Side-chain replacements in a nanobody against an FeS cluster biogenesis protein

The target is an FeS cluster biogenesis domain-containing protein from Actinomycetota, or possibly one domain of it: MITLTDTAAVKVKELLQAEGADDMALRVAVRPGGCSGFSYEMFFDSDIAADDEQANYGEDVRVVVDPASAQLLVGATLDYKDGLNQAGFNIINPNATRSCGCGQSFS

The starting binder is a nanobody (VHH) of 117 residues: QLQLVESGGGLVQAGGSLRLSCTASGSTELMGWFRQGPGKEREFVAYIFWSAGSTYYADSVKGRFTISRDNAKNTLYLQMNSLKSEDTAVYYCAASPYLGFNDSAVWGKGTRVTVSS

Computed backbone of the complex, before any changes:
Amino acid sequence: MITLTDTAAVKVKELLQAEGADDMALRVAVRPGGCSGFSYEMFFDSDIAADDEQANYGEDVRVVVDPASAQLLVGATLDYKDGLNQAGFNIINPNATRSCGCGQSFS
Amino acid sequence: QLQLVESGGGLVQAGGSLRLSCTASGSTELMGWFRQGPGKEREFVAYIFWSAGSTYYADSVKGRFTISRDNAKNTLYLQMNSLKSEDTAVYYCAASPYLGFNDSAVWGKGTRVTVSS
């Protein structure tokens, strides 16, 4: 199961509150591809399946991951930074075969 | 497919102001501005979470630049005030259908800003 840093959990809570979506969860999904070997999708979702893996951060933040994505995210961390070369949410995934700086990839 | 059209770049004297625009062809969760100066790596400038309206800035531009959006026009803006020669760069609009600028991000072709002393 992916782990959120304290800064990531706080940011997710802020976004949920600002959108009025306090009852939604953060969905994290991953598929093979991309320059790091994985492509990530992160969005707020109200459709939570019984076989989703879940983690809670306080009373207000729930993270959900489908079973297939959960296998690819073992030991992964979701962080939030406002850095010069990394902006916003970032996933640090030990299962990835390559490193790729966010914002250096062009499609 | 999401597409981005930037405009508003140009030549401006130090201390001047310029406003960049970027129009998106579809829905986004996150939009922002990056820039690449001569001989430098591309760097973050500012971004906005589209629905929430929350904004974030690089330290080098905080207090001088303002990012904003017009939901009805699907348009992102960057108001640049008190420009310095160090702000000279190609400015890129970026957008993502997700809450991060990972591999899903789409980039504009860039608009050049030149700040002369």
């Amino acid at each position: 199961m992916i782990t959120l840093t304290d800064t990531a959990a706080v940011k997710v809570k802020e976004l949920l509150q600002a959108e009025g979506a306090d009852d939604m969860a953060l969905r994290v999904a991953v598929r093979p591809g991309g320059c790091s070997g994985f492509s990530y999708e992160m969005f707020f979702d109200s459709d939570i399946a019984a076989d989703d893996e879940q983690a809670n951060y306080g009373e207000d933040v729930r993270v959900v991951v489908d079973p297939a994505s959960a296998q690819l995210l073992v030991g992964a961390t979701l962080d939030y930074k406002d850095g010069l070369n990394q902006a916003g949410f970032n996933i640090i995934n030990p299962n990835a075969t390559r490193s790729c700086g966010c914002g250096q990839s062009f499609s | 497919q999401l597409q981005l059209v930037e405009s508003g770049g140009g030549l401006v004297q130090a201390g001047g102001s310029l406003r960049l625009s970027c129009t998106a062809s579809g829905s986004t969760e996150l939009m922002g501005w990056f820039r690449q100066g001569p001989g430098k790596e591309r760097e973050f400038v500012a971004y906005i979470f589209w629905s929430a309206g929350s904004t974030y800035y690089a330290d080098s531009v905080k207090g001088r630049f303002t990012i904003s959006r017009d939901n009805a026009k699907n348009t992102l803006y960057l108001q640049m005030n008190s420009l310095k020669s160090e702000d000279t760069a190609v400015y890129y609009c970026a957008a993502s259908p997700y809450l991060g600028f990972n591999d899903s991000a789409v980039w504009g072709k860039g608009t050049r800003v030149t700040v002369s002393s």

Residues are numbered sequentially along each chain, without an antibody numbering scheme. Every structure here is a model of the two proteins together, and every outcome is a prediction from such models, not a measurement.

The site on the target spans a helix carrying K11, E14, L15, A18 and E19, strands that include F38 to F44, Y80 and F89, and loops around G34 and from D82 to G88. In the starting model, binder Y98 and L99 lie along target E41 to F44, with a hydrogen bond joining the backbones of L99 and target M42. Binder F49 rests against target L15, Y80 and F89, binder Y47 hydrogen-bonds to target Y80 and D82, and binder Y56 meets target K11 and D82. Each round modifies the running best, initially the starting binder, and is judged against it.

Round 1. The binder replacement S104I ranks worse and is dropped. S104 only grazes target Y40, and with isoleucine there the model cannot place the binder confidently. A branched, nonpolar side chain may be a poor substitute for a small hydroxyl at this spot, but the faint original contact does not establish a cause.

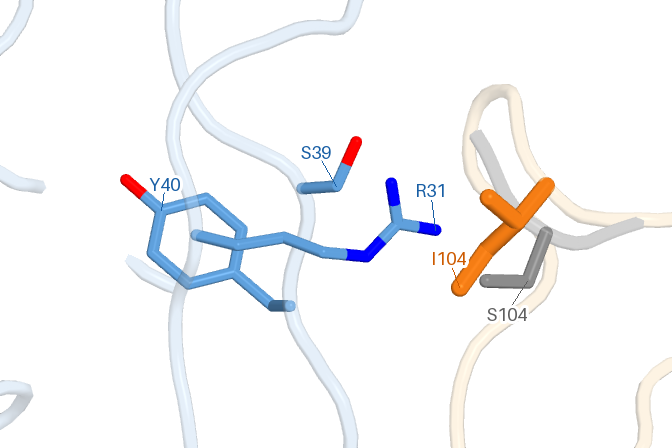
S104I with the variant laid onto the earlier design's pose, showing the old side chain in gray, the new one in orange and target R31, S39 and Y40 in blue. Only one of the repeated predictions is pictured each time, with dashes for its possible hydrogen bonds; the description keeps to bonds found in a majority of the models.

Round 2. With G100A, the modelled interface improves. Glycine has no side chain and only brushes target M42 and F89, whereas alanine sets its methyl group against F89. The methyl probably fills a small hydrophobic gap, and it may also limit the flexibility of the binder loop. G100A enters the running best.

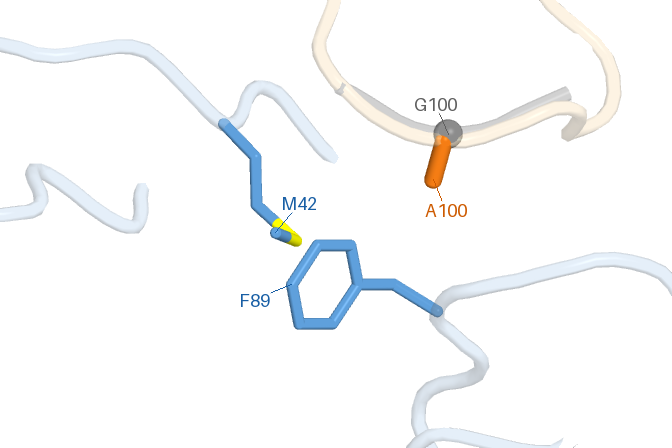
G100A beside target M42 and F89.

Round 3. Y47N is computed to be unfavorable, so tyrosine stays. Y47 hydrogen-bonds to target Y80 and D82 while lying against A87 and G88; asparagine keeps just a marginal contact with A87. Elsewhere, binder D103 gains contacts with target G34 and the C35 backbone, while binder R42 and W107 come away from target F106. Asparagine can form hydrogen bonds too, but it seems too short to reach the same partners.

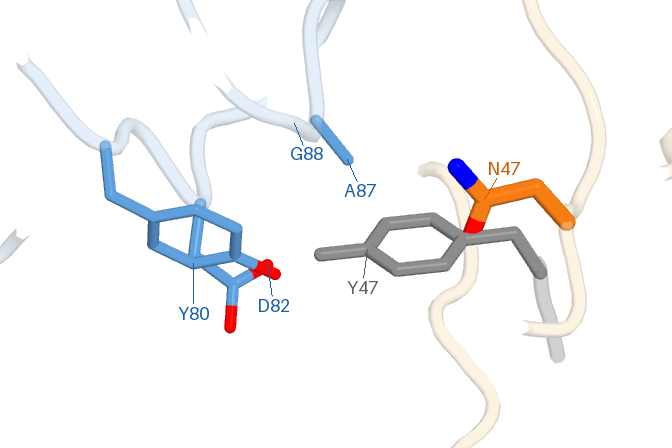
Y47N with target Y80, D82, A87 and G88.

Round 4. Computed binding goes down sharply with F49W, and the replacement is discarded. In the running best, F49 sits against the hydrophobic side chains of target L15 and F89. The tryptophan variant has no reliable placement. Since both residues are aromatic, a reasonable inference is that the space between the target's helix and strand cannot take the larger double ring.

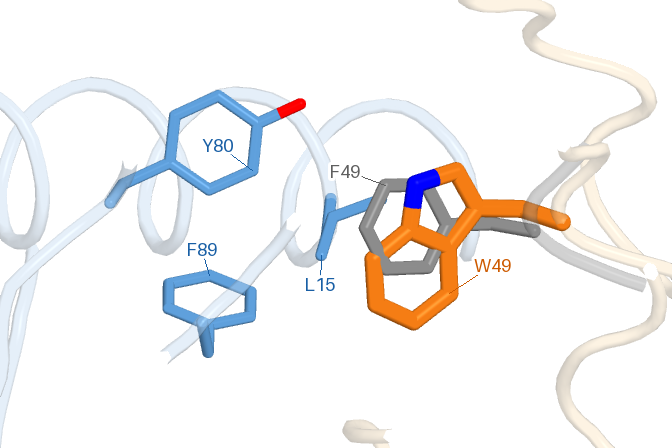
F49W among target L15, Y80 and F89.

Round 5. Y47K ranks far worse and is not kept. The model no longer settles on a trustworthy complex, so there are no new contacts to compare with those of tyrosine at target Y80, D82, A87 and G88. Lysine could in principle pair with the acidic D82, but it offers no flat ring for packing. Together with Y47N, this suggests that the position depends on tyrosine's shape as well as its polarity.

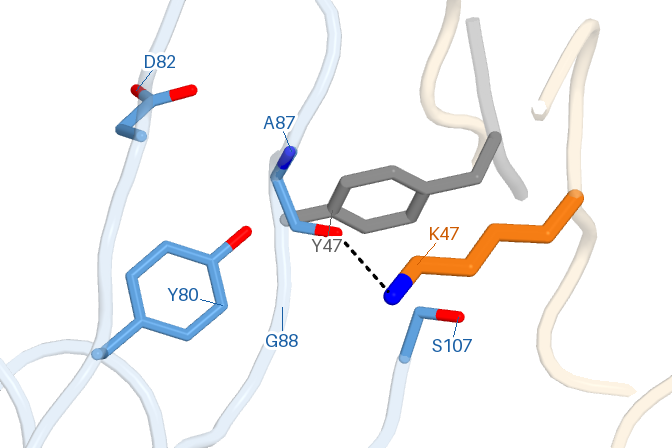
Y47K with target Y80, D82, A87, G88 and S107.

Round 6. F49D and A52H are made together, and the modelled interface deteriorates greatly. Beforehand, F49 contacts target L15 and F89, and A52 skims target L15, A18 and E19; afterwards the binder's position is uncertain. Burying a carboxylate among hydrophobic groups is usually costly, and histidine could crowd the helix. Either or both could be responsible, and neither is carried forward.

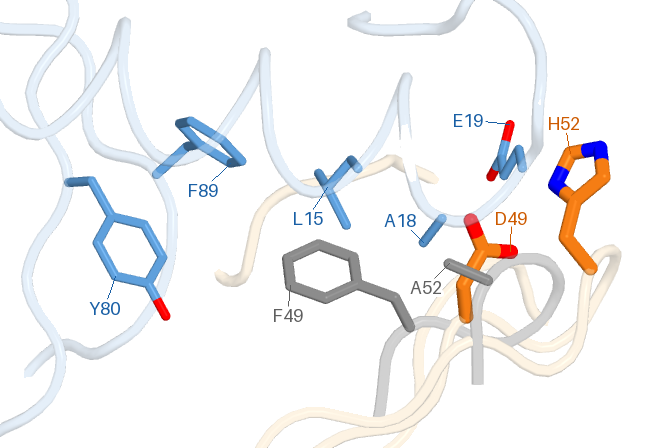
F49D and A52H near target L15, A18, E19, Y80 and F89.

Round 7. A52W, made alone, is computed to be strongly unfavorable. Alanine's light contact with target L15, A18 and E19 gives way to a complex that cannot be modelled with confidence. A residue that hardly meets the target does not necessarily have empty space beside it, and here the helix may leave too little room for a large ring. A52 remains.

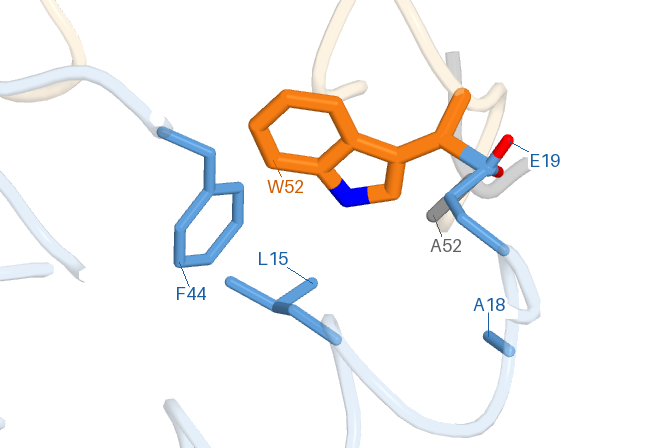
A52W alongside target L15, A18, E19 and F44.

Round 8. L99V sends computed binding down steeply, and leucine is retained. L99 makes a backbone hydrogen bond with target M42 and nestles against M42, F43 and F44. The valine variant yields no dependable binding geometry. Valine is also hydrophobic, but it is shorter and branches closer to the backbone, so it may fail to fill the same space or may disturb the backbone pairing.

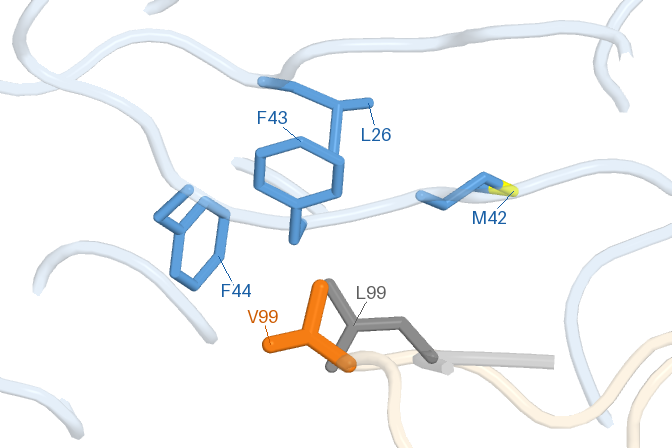
L99V with target L26, M42, F43 and F44.

Round 9. F49Y ranks better and joins G100A in the running best. Tyrosine lies against target L15 and F89 just as phenylalanine does, so the contacts do not explain the gain. The replacement preserves the single aromatic ring and adds only a hydroxyl, which the site apparently accommodates far more readily than the bulk of tryptophan.

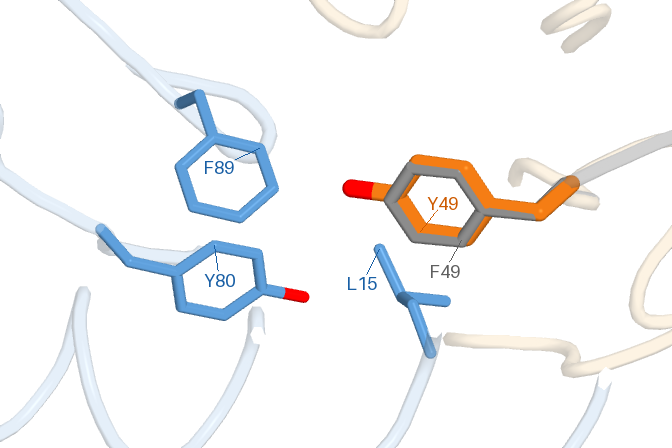
F49Y among target L15, Y80 and F89.

Round 10. N102L leaves computed binding about the same. Asparagine's hydrogen bond to the backbone of target Y40 is exchanged for leucine packing against target Y40, N90 and I91. Binder D103 also gains hydrogen bonds to target S39 and the Y40 backbone, along with packing against S39, while binder E43 loses its contact with target L84 and binder Y49 its contact with target F89. The gains and losses plausibly cancel, and the running best keeps N102.

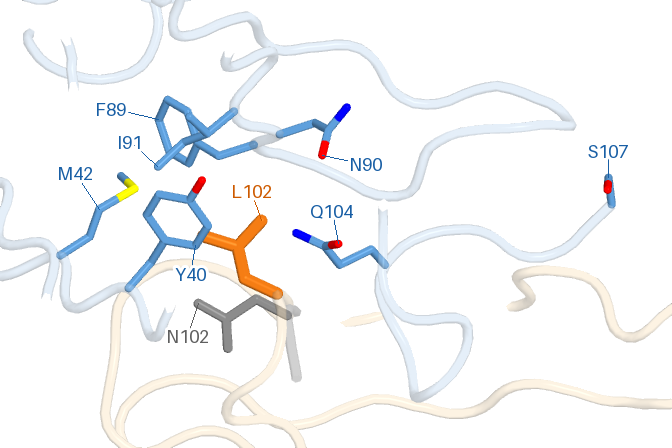
N102L with target Y40, M42, F89, N90, I91, Q104 and S107.

Round 11. Y47N is tried again, now in the presence of Y49, and the modelled interface deteriorates. The hydrogen bonds to target Y80 and D82 disappear, as does the packing against D82, A87 and G88, leaving a glancing contact with A87. Binder F34, E43 and F44 lose their respective contacts with target A87, L84 and D82. Binder A52 gains target A18 and binder L99 gains target F89, but this apparently cannot offset the looser fit along the loop. Y47 stays.

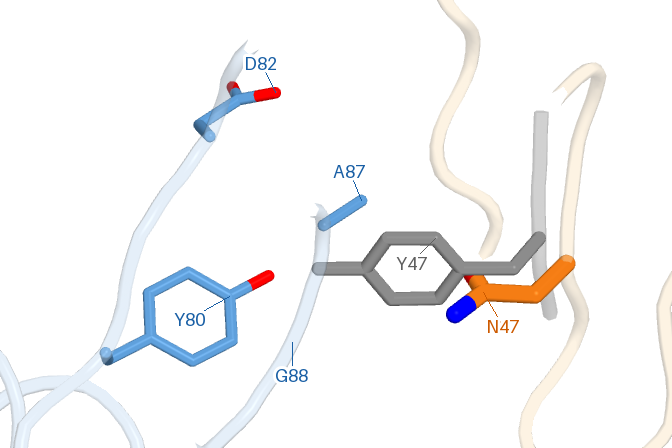
Y47N next to target Y80, D82, A87 and G88.

Round 12. Y98F ranks about level with the running best and is not adopted. Removing the hydroxyl removes a hydrogen bond to target E41, yet the ring still lies along target E41, M42 and F43. The ring's packing therefore seems to matter more than that bond. Hydrogen bonds often bring little net benefit when water can satisfy the same groups.

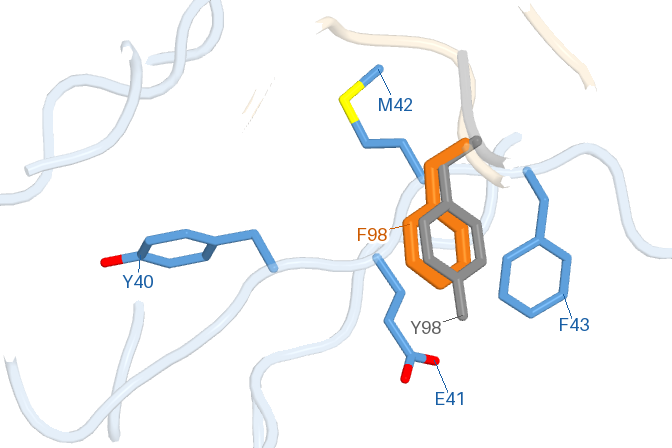
Y98F beside target Y40, E41, M42 and F43.

Round 13. Computed binding goes up with Y56K, which is carried forward. Tyrosine touches and hydrogen-bonds to target K11, whereas lysine rests against target D82. Target K11 finds other partners, packing against binder Y49 and hydrogen-bonding to binder S54. A positive side chain beside the acidic D82 is a likely benefit, and the rearrangement around K11 may contribute as well.

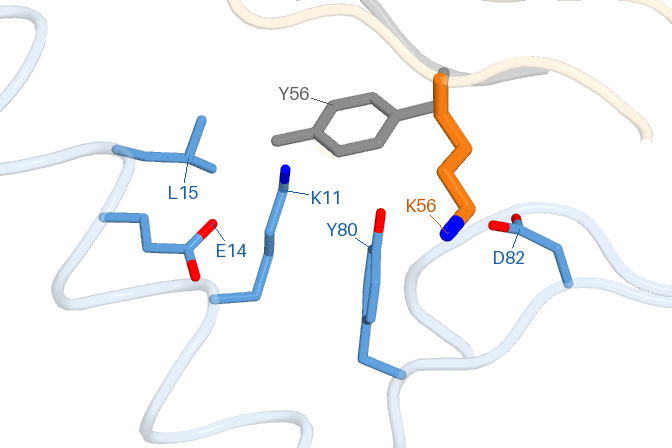
Y56K with target K11, E14, L15, Y80 and D82.

Round 14. The pair T28V and S54I is computed to be favorable, and both enter the running best. Position 28 has no consistent contact with the target before or after. At position 54, serine's hydrogen bond to target K11 is replaced by isoleucine packing against E14, L15 and A18 on the target helix. Binder E29 also ceases to sit near the like-charged target E19, while binder Y47 loses its contact with target G88. Covering the helix with a nonpolar side chain is a plausible explanation, but neither replacement is tested alone, so the credit cannot be assigned.

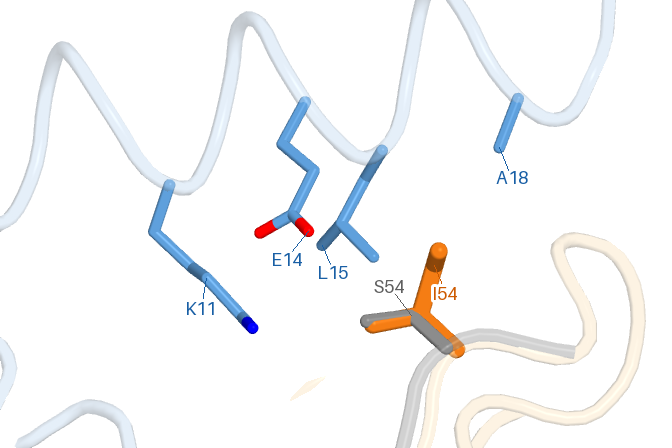
S54I alongside target K11, E14, L15 and A18.

Round 15. Combining Y49V with Y98R gives a design that ranks far worse, and both are dropped. In the running best, Y49 contacts target K11, L15 and F89, and Y98 lies along target E41 to F43 with a hydrogen bond to E41. With both rings gone, the model finds no convincing arrangement. Valine may be too small for its space, and arginine may pack poorly despite the nearby acidic E41, but this round cannot separate their effects.

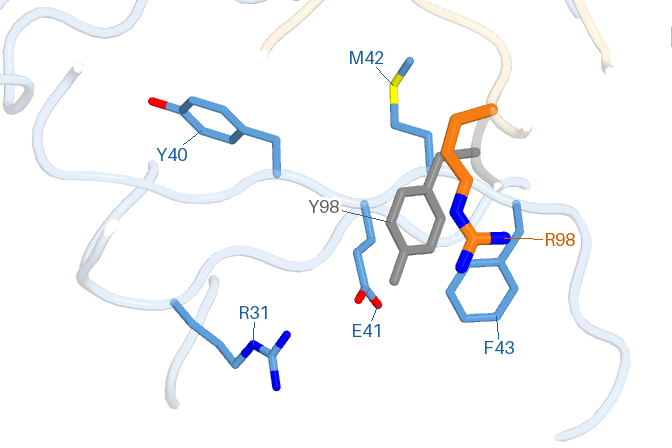
Y98R with target R31, Y40, E41, M42 and F43.

Round 16. Y98F is repeated on the updated running best, and computed binding is essentially unchanged. Again the hydrogen bond to target E41 is lost while the packing against E41, M42 and F43 persists. Seeing this in a second background supports the inference that the hydroxyl is dispensable. The running best keeps Y98.

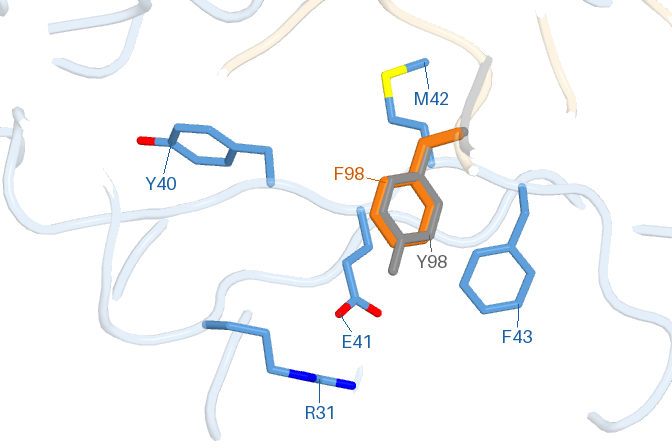
Y98F near target R31, Y40, E41, M42 and F43.

The best design overall is the one from round 14, carrying T28V, F49Y, S54I, Y56K and G100A. It ranks far better than the starting binder, and its interface is predicted with confidence.

Its sequence is: QLQLVESGGGLVQAGGSLRLSCTASGSVELMGWFRQGPGKEREFVAYIYWSAGITKYADSVKGRFTISRDNAKNTLYLQMNSLKSEDTAVYYCAASPYLAFNDSAVWGKGTRVTVSS

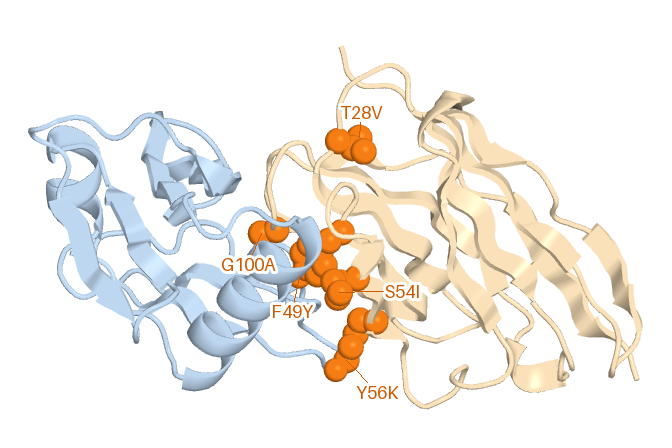
The whole final complex, with the target in pale blue, the binder in pale orange and the side chains that differ from the start as orange spheres.

Along the target's strands, the predictions favor a closely fitted binder loop. Binder position 98 takes tyrosine or phenylalanine about equally well against target E41 to F43, position 99 prefers leucine to valine against target M42 to F44, and position 100 prefers alanine to glycine beside target F89. In the final model, binder N102, D103 and S104 add hydrogen bonds to the target's Y40 backbone, C35 backbone and S39, respectively, although leucine is tolerated at 102.

Across the rest of the site, the predictions favor tyrosine at binder position 47, reaching target Y80 and D82, and a single aromatic ring at 49, preferably tyrosine, against target L15 and F89. They also favor lysine at 56, which forms a salt bridge with target D82 in the final model. Isoleucine at 54 covers the target helix, though its benefit is seen only in company with V28.

The changes to avoid, by these predictions, are asparagine or lysine at binder position 47, tryptophan at 49 or 52, valine at 99 and isoleucine at 104, along with the paired replacements that remove the ring at 49. Overall, the models favor keeping the central rings and leucine at their present size while adding modest packing and complementary charge around them.